# Minibinder variants against a bacterial antibiotic biosynthesis monooxygenase

Target sequence: MIARTWNGRVPAHHADGFERHLLATGVAEAARLAGYAGAQILRDEANGHVEFRLITYWDDWAAIRRFAGEELTAAVLYPGDEAYELIPGTTVRHHLVSFGHPLTERPDAA

Starting binder sequence: MSANYTIEDLLKLFREYVALYLMYRRRRSAEIAEGMERVMRRIREALRQLRARGLSAAELERRIRAAAGIAGQYGEEFEREARALVRIFRRLSQ

All structures and outcomes described here are computed, and none has been measured.

## E16N and G35Q

With the starting design as the reference, E16N and G35Q together are predicted to be helpful. E16, in binder helix 1, only grazes target A75 and L77, whereas N16 hydrogen-bonds to the L77 backbone. An amide can donate a hydrogen bond where a carboxylate cannot, which may suit this target loop. In binder helix 2, Q35 lightly reaches target A74 and T90, where glycine has no lasting contact. Both edits are carried forward as the new reference.

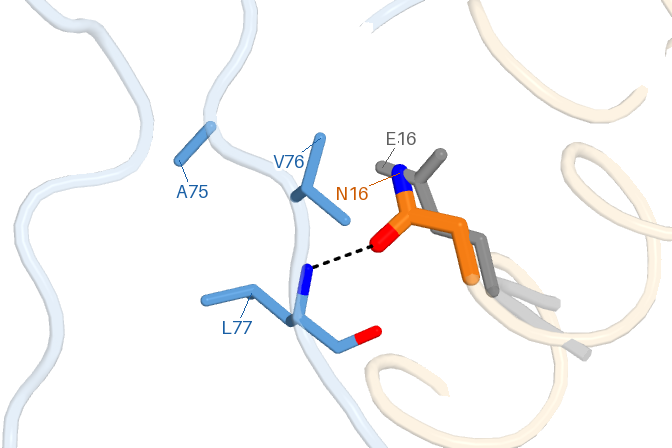
E16N beside target A75, V76 and L77, with the old side chain in gray, the new one in orange and target residues in blue. In every panel, a dashed line is a polar contact in that particular model; only those that persist from model to model count as bonds in the text.

## R38Y and I64L

The predicted effect of R38Y with I64L is strongly positive. R38, in binder helix 2, has no stable partner on the target, but Y38 lies against target E71 and hydrogen-bonds to it. Binder Y5 also gains a hydrogen bond to E71, and binder D9 gains one to the backbone of target E70, although this brings two acids close. Binder V18 loosens from target P79.

Position 64, in helix 3, stays off the interface, so the tyrosine is the likelier cause, though it is not tested alone. This variant becomes the reference.

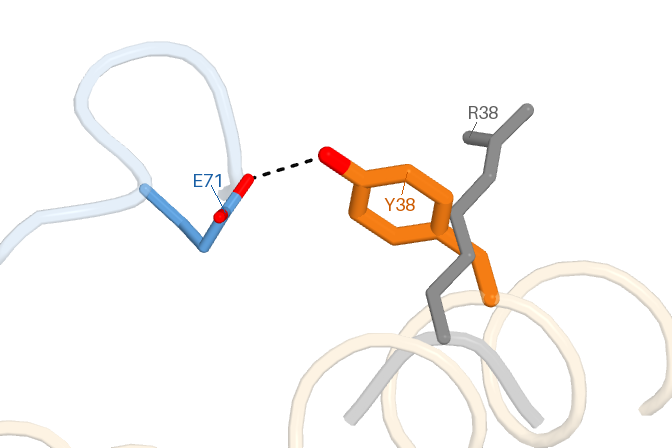
R38Y beside target E71.

## D9M and M23R

D9M and M23R, both in binder helix 1, are predicted to be very harmful. The variant cannot be placed reliably on the target, so only the old contacts offer clues. Binder D9 bonds to the backbone of target E70, which a methionine side chain is unlikely to reproduce. Binder M23 rests among target L77, D81, E82 and P88, a partly nonpolar patch that may suit arginine poorly despite its acids. Neither edit is kept.

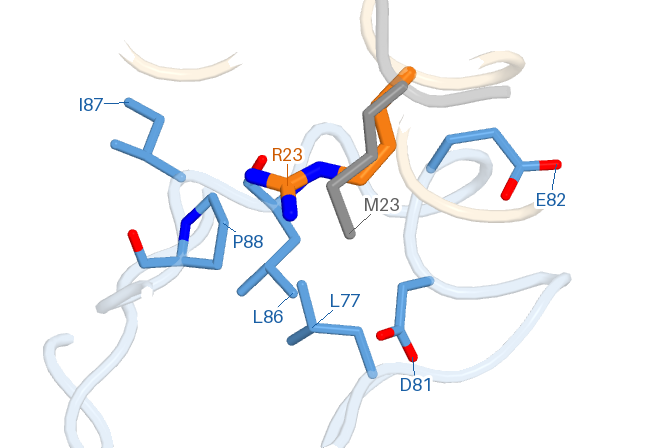
M23R overlaid on the reference pose, near target L77, D81, E82 and P88.

## K12A and Q35G

Combining K12A with Q35G has a large negative predicted effect. In the reference, binder K12 in helix 1 forms a salt bridge with target E29, hydrogen-bonds to the backbones of target R66 and F67, and lies against F67 and G69. Binder Q35 rests on target T90. Alanine and glycine lack the reach for these contacts, which may be why no dependable binding arrangement emerges. The reference stands.

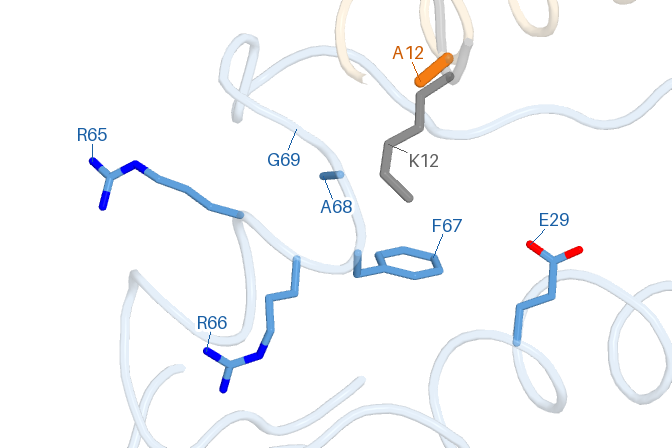
K12A with target E29 and the stretch from R65 to G69.

## L22M and R26A

L22M and R26A, toward the end of binder helix 1, are predicted to be harmful. L22 touches target P79 and E82, while M22 keeps only E82. A26 still touches E82 but loses arginine's hydrogen bond to its backbone, along with a positive charge beside an acidic residue. Either loss could account for the result, and both edits are dropped.

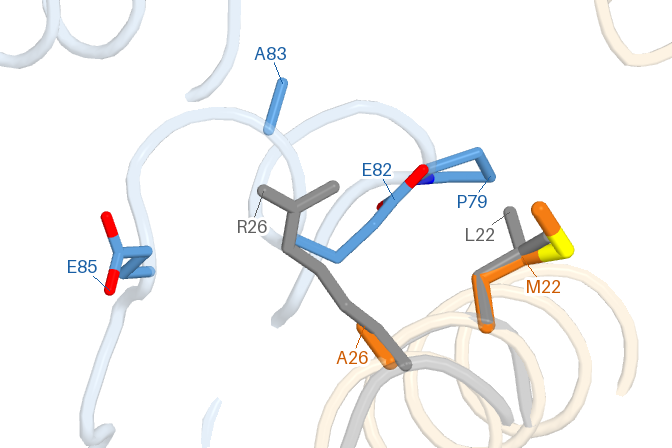
L22M and R26A near target P79, E82, A83 and E85.

## N4L and R42Y

For N4L with R42Y, the predicted effect is negative. N4, in the binder's opening loop, brushes target E70, and L4 loses that touch. In binder helix 2, Y42 keeps arginine's packing against target E71 and adds a hydrogen bond. However, binder D9 loses its bond to the target E70 backbone, and binder K12 its salt bridge with target E29. The new bond apparently does not repay these losses or the missing positive charge. The reference is unchanged.

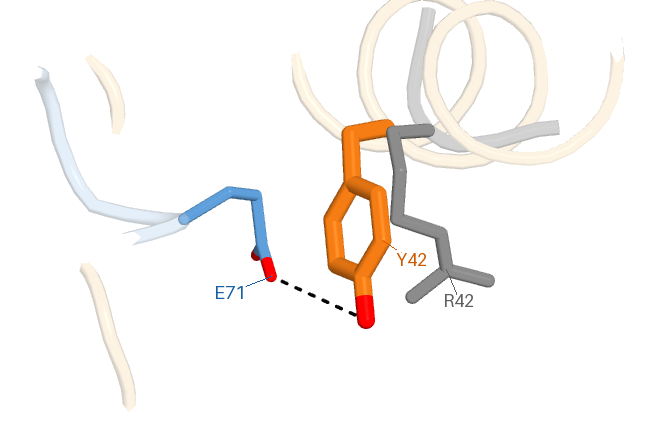
R42Y beside target E71.

## R15V and V18Q

The variant with R15V and V18Q in binder helix 1 is predicted to be very harmful. R15 both forms a salt bridge with target E29 and lies along target Y78 and P79. Valine, short and uncharged, retains only the P79 contact. Binder position 18 just grazes P79 as either valine or glutamine, so the contacts point to the lost arginine, without excluding a cost from Q18. The edits are discarded.

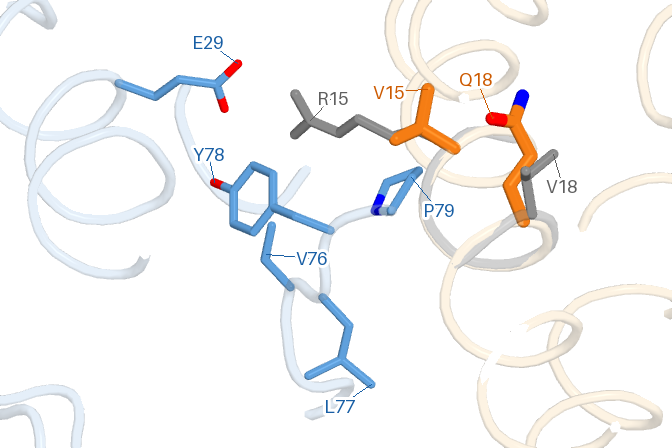
R15V and V18Q with target E29 and the stretch from V76 to P79.

## A3K and M23L

A3K and M23L are predicted to be helpful. In the binder's opening loop, A3 touches only target E70, whereas K3 also reaches target E71 and forms a salt bridge with it, a natural pairing for this acidic loop. Binder L23 keeps methionine's contacts with target D81 and E82, and exchanges target L77 and P88 for L86. The gain may come from the added charge, the altered nonpolar fit or both. Both edits enter the reference.

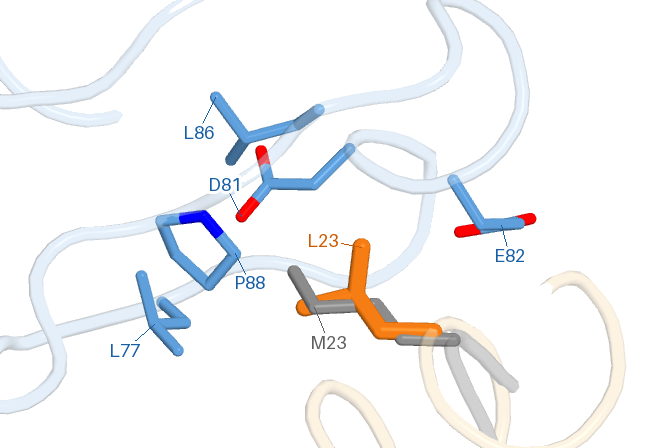
M23L among target L77, D81, E82, L86 and P88.

## I32L and V39A

Together, I32L and V39A in binder helix 2 have a negative predicted effect. I32 sits against target P88, while L32 only skims P88 and T90. Binder position 39 has no lasting target contact either way, but shrinking it could alter how the helices pack. Elsewhere, binder Y74 loses its packing with target G80 and its hydrogen bond to target E82, and binder F78 leaves target P79. New contacts from binder V18 to P79 and binder L23 to P88 do not appear to compensate. Neither edit is kept.

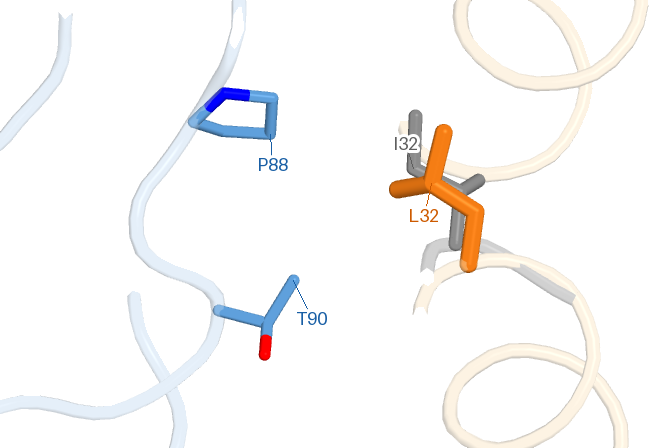
I32L near target P88 and T90.

## R26K and A58E

R26K with A58E is predicted to be harmless, with no clear gain. Binder K26 still lies against target E82 and keeps the positive charge, but lacks arginine's backbone hydrogen bond, which suggests that this bond is dispensable. Position 58, in binder helix 3, is off the interface before and after. The reference stays as it is.

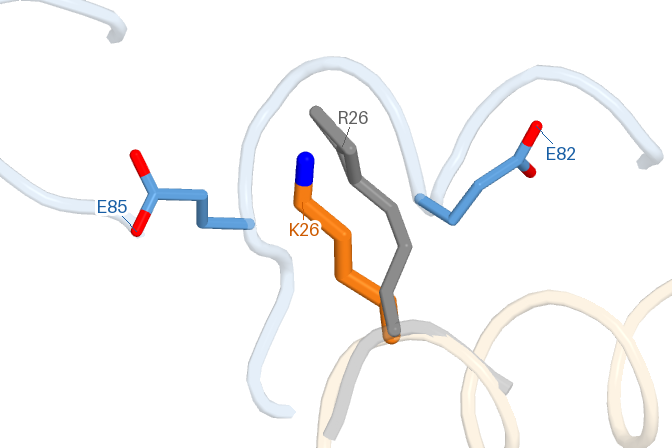
R26K beside target E82 and E85.

## T6S and I32L

The predicted effect of T6S with I32L is neutral. Position 6, in the binder's opening loop, makes no stable target contact, and here binder L32 rests on target P88 as isoleucine does. Leucine can therefore be tolerated, which makes V39A the likelier source of harm in the earlier pairing. These edits are not carried forward.

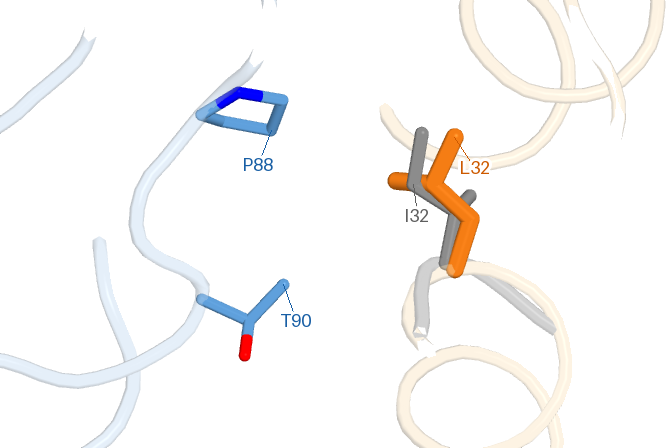
I32L with target P88 and T90.

## A30R and A58E

A30R and A58E are predicted to be harmless but no improvement. Neither position 30 in binder helix 2 nor position 58 in helix 3 engages the target, before or after the edits. The added charges presumably sit too far from it to matter, and the reference is retained.

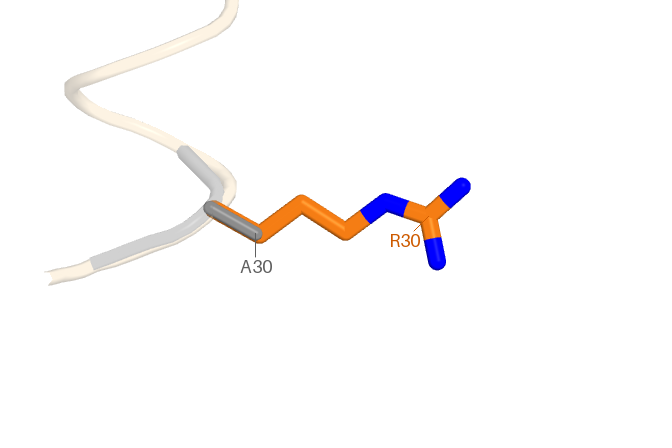
A30R, with no target residue near enough to be drawn.

## L23A and Q35R

For L23A with Q35R, the predicted effect is strongly negative. Binder L23 contacts target D81, E82 and L86, but A23 hardly reaches even E82, probably leaving the patch unfilled. Binder R35 lies on target A74, giving up glutamine's packing and backbone hydrogen bond at target T90. Farther off, binder K3 loses its packing and salt bridge with target E71, and binder Y5 comes away from target E70. Both edits remove contacts, so the blame cannot be assigned to one, and both are dropped.

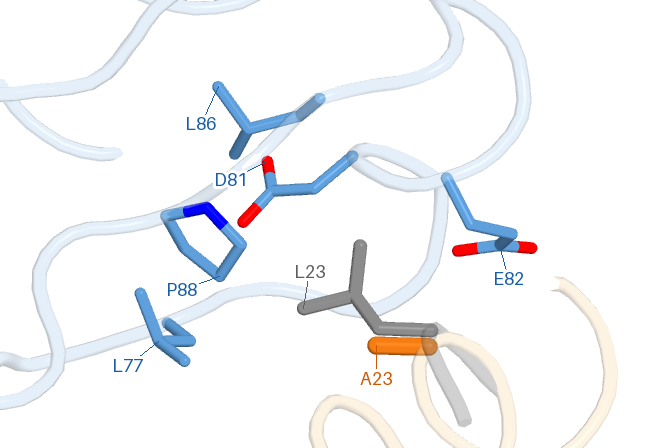
L23A among target L77, D81, E82, L86 and P88.

## A19L and Y38R

A19L and Y38R are predicted to be very harmful. A19, in binder helix 1, fits against target L77, Y78 and P79. The bulkier L19 meets L77, D81 and E82 instead, and the binder shifts, as though there were no room for it. Binder R38 loses tyrosine's hold on target E71 and only brushes target T90.

Binder K3 and Y5 both leave target E70, and Y5 loses its bond to E71. Added contacts from binder R15 and N16 to target L77, and from binder L20 to target P88, do not rescue the variant. Either edit could drive the shift, and neither is kept.

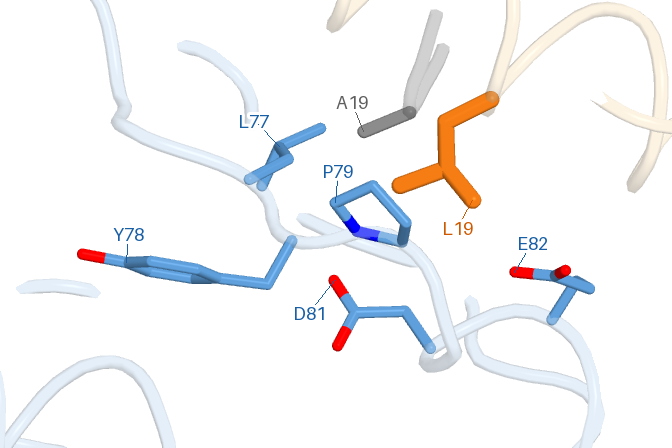
A19L near target L77, Y78, P79, D81 and E82.

## R26E and R42Q

Pairing R26E with R42Q has a large negative predicted effect. In the reference, binder R26 contacts target E82 and binder R42 contacts target E71. The edits remove both positive charges and put an acid where it would face E82. Poorer charge complementarity is a plausible cause, though the variant yields no trustworthy complex in which to check it. The reference stands.

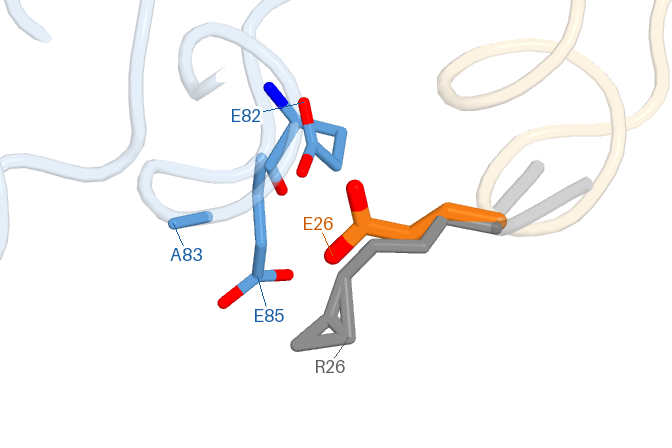
R26E overlaid on the reference pose, beside target E82, A83 and E85.

## D9N and R26K

D9N with R26K is predicted to be harmless, leaving the design about level. Binder N9 only grazes target G69 and E70, losing aspartate's backbone hydrogen bond but also its like charge beside E70, and these effects may cancel. Binder K26 again touches target E82 without the hydrogen bond. Lost packing between binder Y5 and target E71, and between binder K12 and target G69, brings no evident net cost. The edits are not adopted.

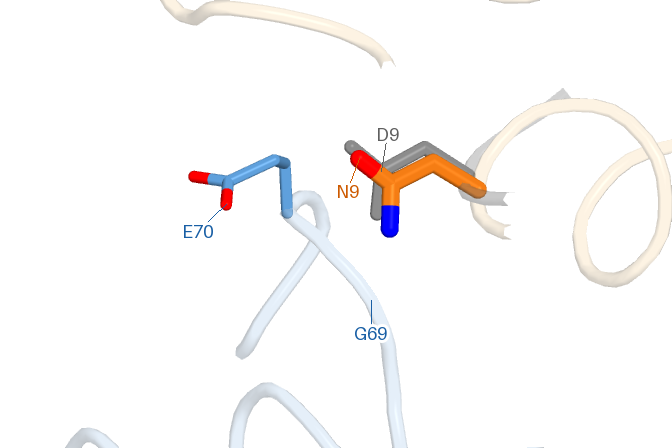
D9N beside target G69 and E70.

## V18Q and L23Y

V18Q and L23Y are predicted to be very harmful. The variant has no reliable placement, so its contacts are unknown. A tyrosine ring may be too large for the space that binder L23 occupies against target D81, E82 and L86. Binder V18 scarcely meets target P79, but V18Q also appears in an earlier, very harmful pair, so it may carry its own cost. Both edits are discarded.

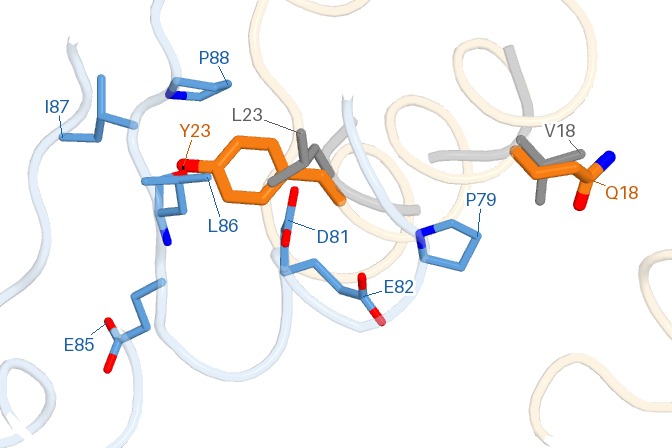
L23Y and V18Q near target P79, D81, E82, L86 and P88.

## L23M and R42H

The predicted effect of L23M with R42H is negative. Binder M23 regains target L77 and P88 and gives up target L86. Binder H42 stays against target E71 and adds a hydrogen bond, but histidine is mostly uncharged at neutral pH. As with R42Y, a hydrogen bond may be a poor exchange for a positive charge, although the return to methionine could also contribute. Neither edit is kept.

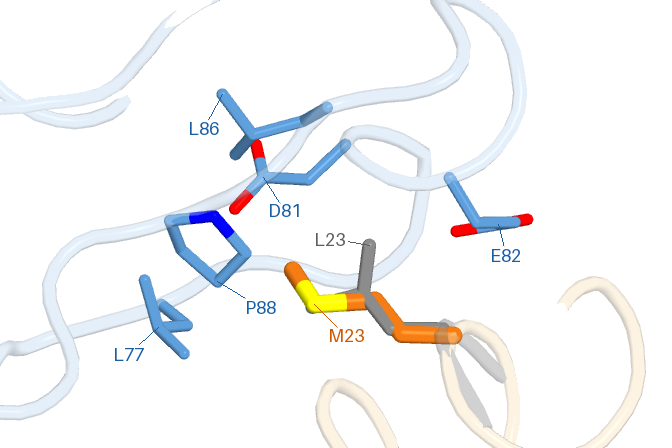
L23M among target L77, D81, E82, L86 and P88.

## The design with A3K, E16N, M23L, G35Q, R38Y and I64L

The best design overall carries these six edits. Their predicted effect relative to the start is strongly positive, and the interface is modelled with confidence.

Final binder sequence: MSKNYTIEDLLKLFRNYVALYLLYRRRRSAEIAEQMEYVMRRIREALRQLRARGLSAAELERRLRAAAGIAGQYGEEFEREARALVRIFRRLSQ

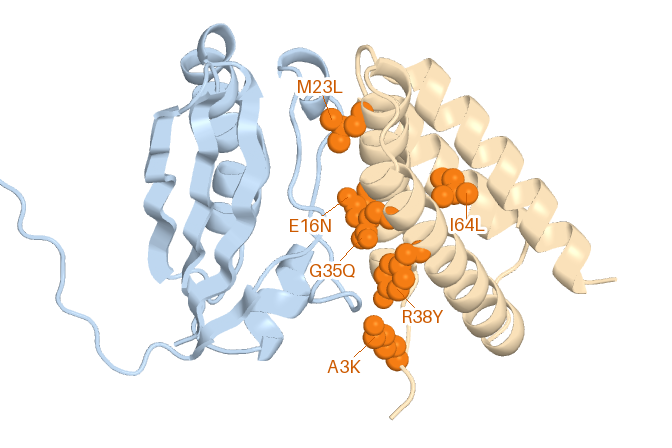
The whole final complex, with the target in pale blue, the binder in pale orange and side chains that differ from the start as orange spheres.

## What this target wants from a binder

Because the edits come in pairs, preferences at single positions are inferences. Along binder helix 1, the predictions favor long basic side chains at 12 and 15, for the backbone of target R66 and F67 and for target E29, respectively. They favor an amide at 16 for the backbone of target A75 and L77, and a small residue at 19 against target L77 to P79. Leucines at 22 and 23 cover target P79, D81, E82 and L86, and either arginine or lysine serves at 26 beside E82.

Around target E70 and E71, the predictions favor a combination of binder tyrosines at 5 and 38 and positive charges at 3 and 42. Charge alone does not seem sufficient, since arginine at 38 fails to engage E71. The interface is rounded out by binder Q35 at target T90, isoleucine or leucine at 32 against target P88, and binder Y74 and F78 around target P79.

The predictions disfavor variants that shorten binder K12 or R15, enlarge A19, put glutamine at 18, remove the positive charge at 26 or 42, or replace Q35 with glycine or arginine. The same holds for a tiny, charged or aromatic residue at 23. Shrinking binder V39 also looks best avoided, even though it has no lasting contact with the target.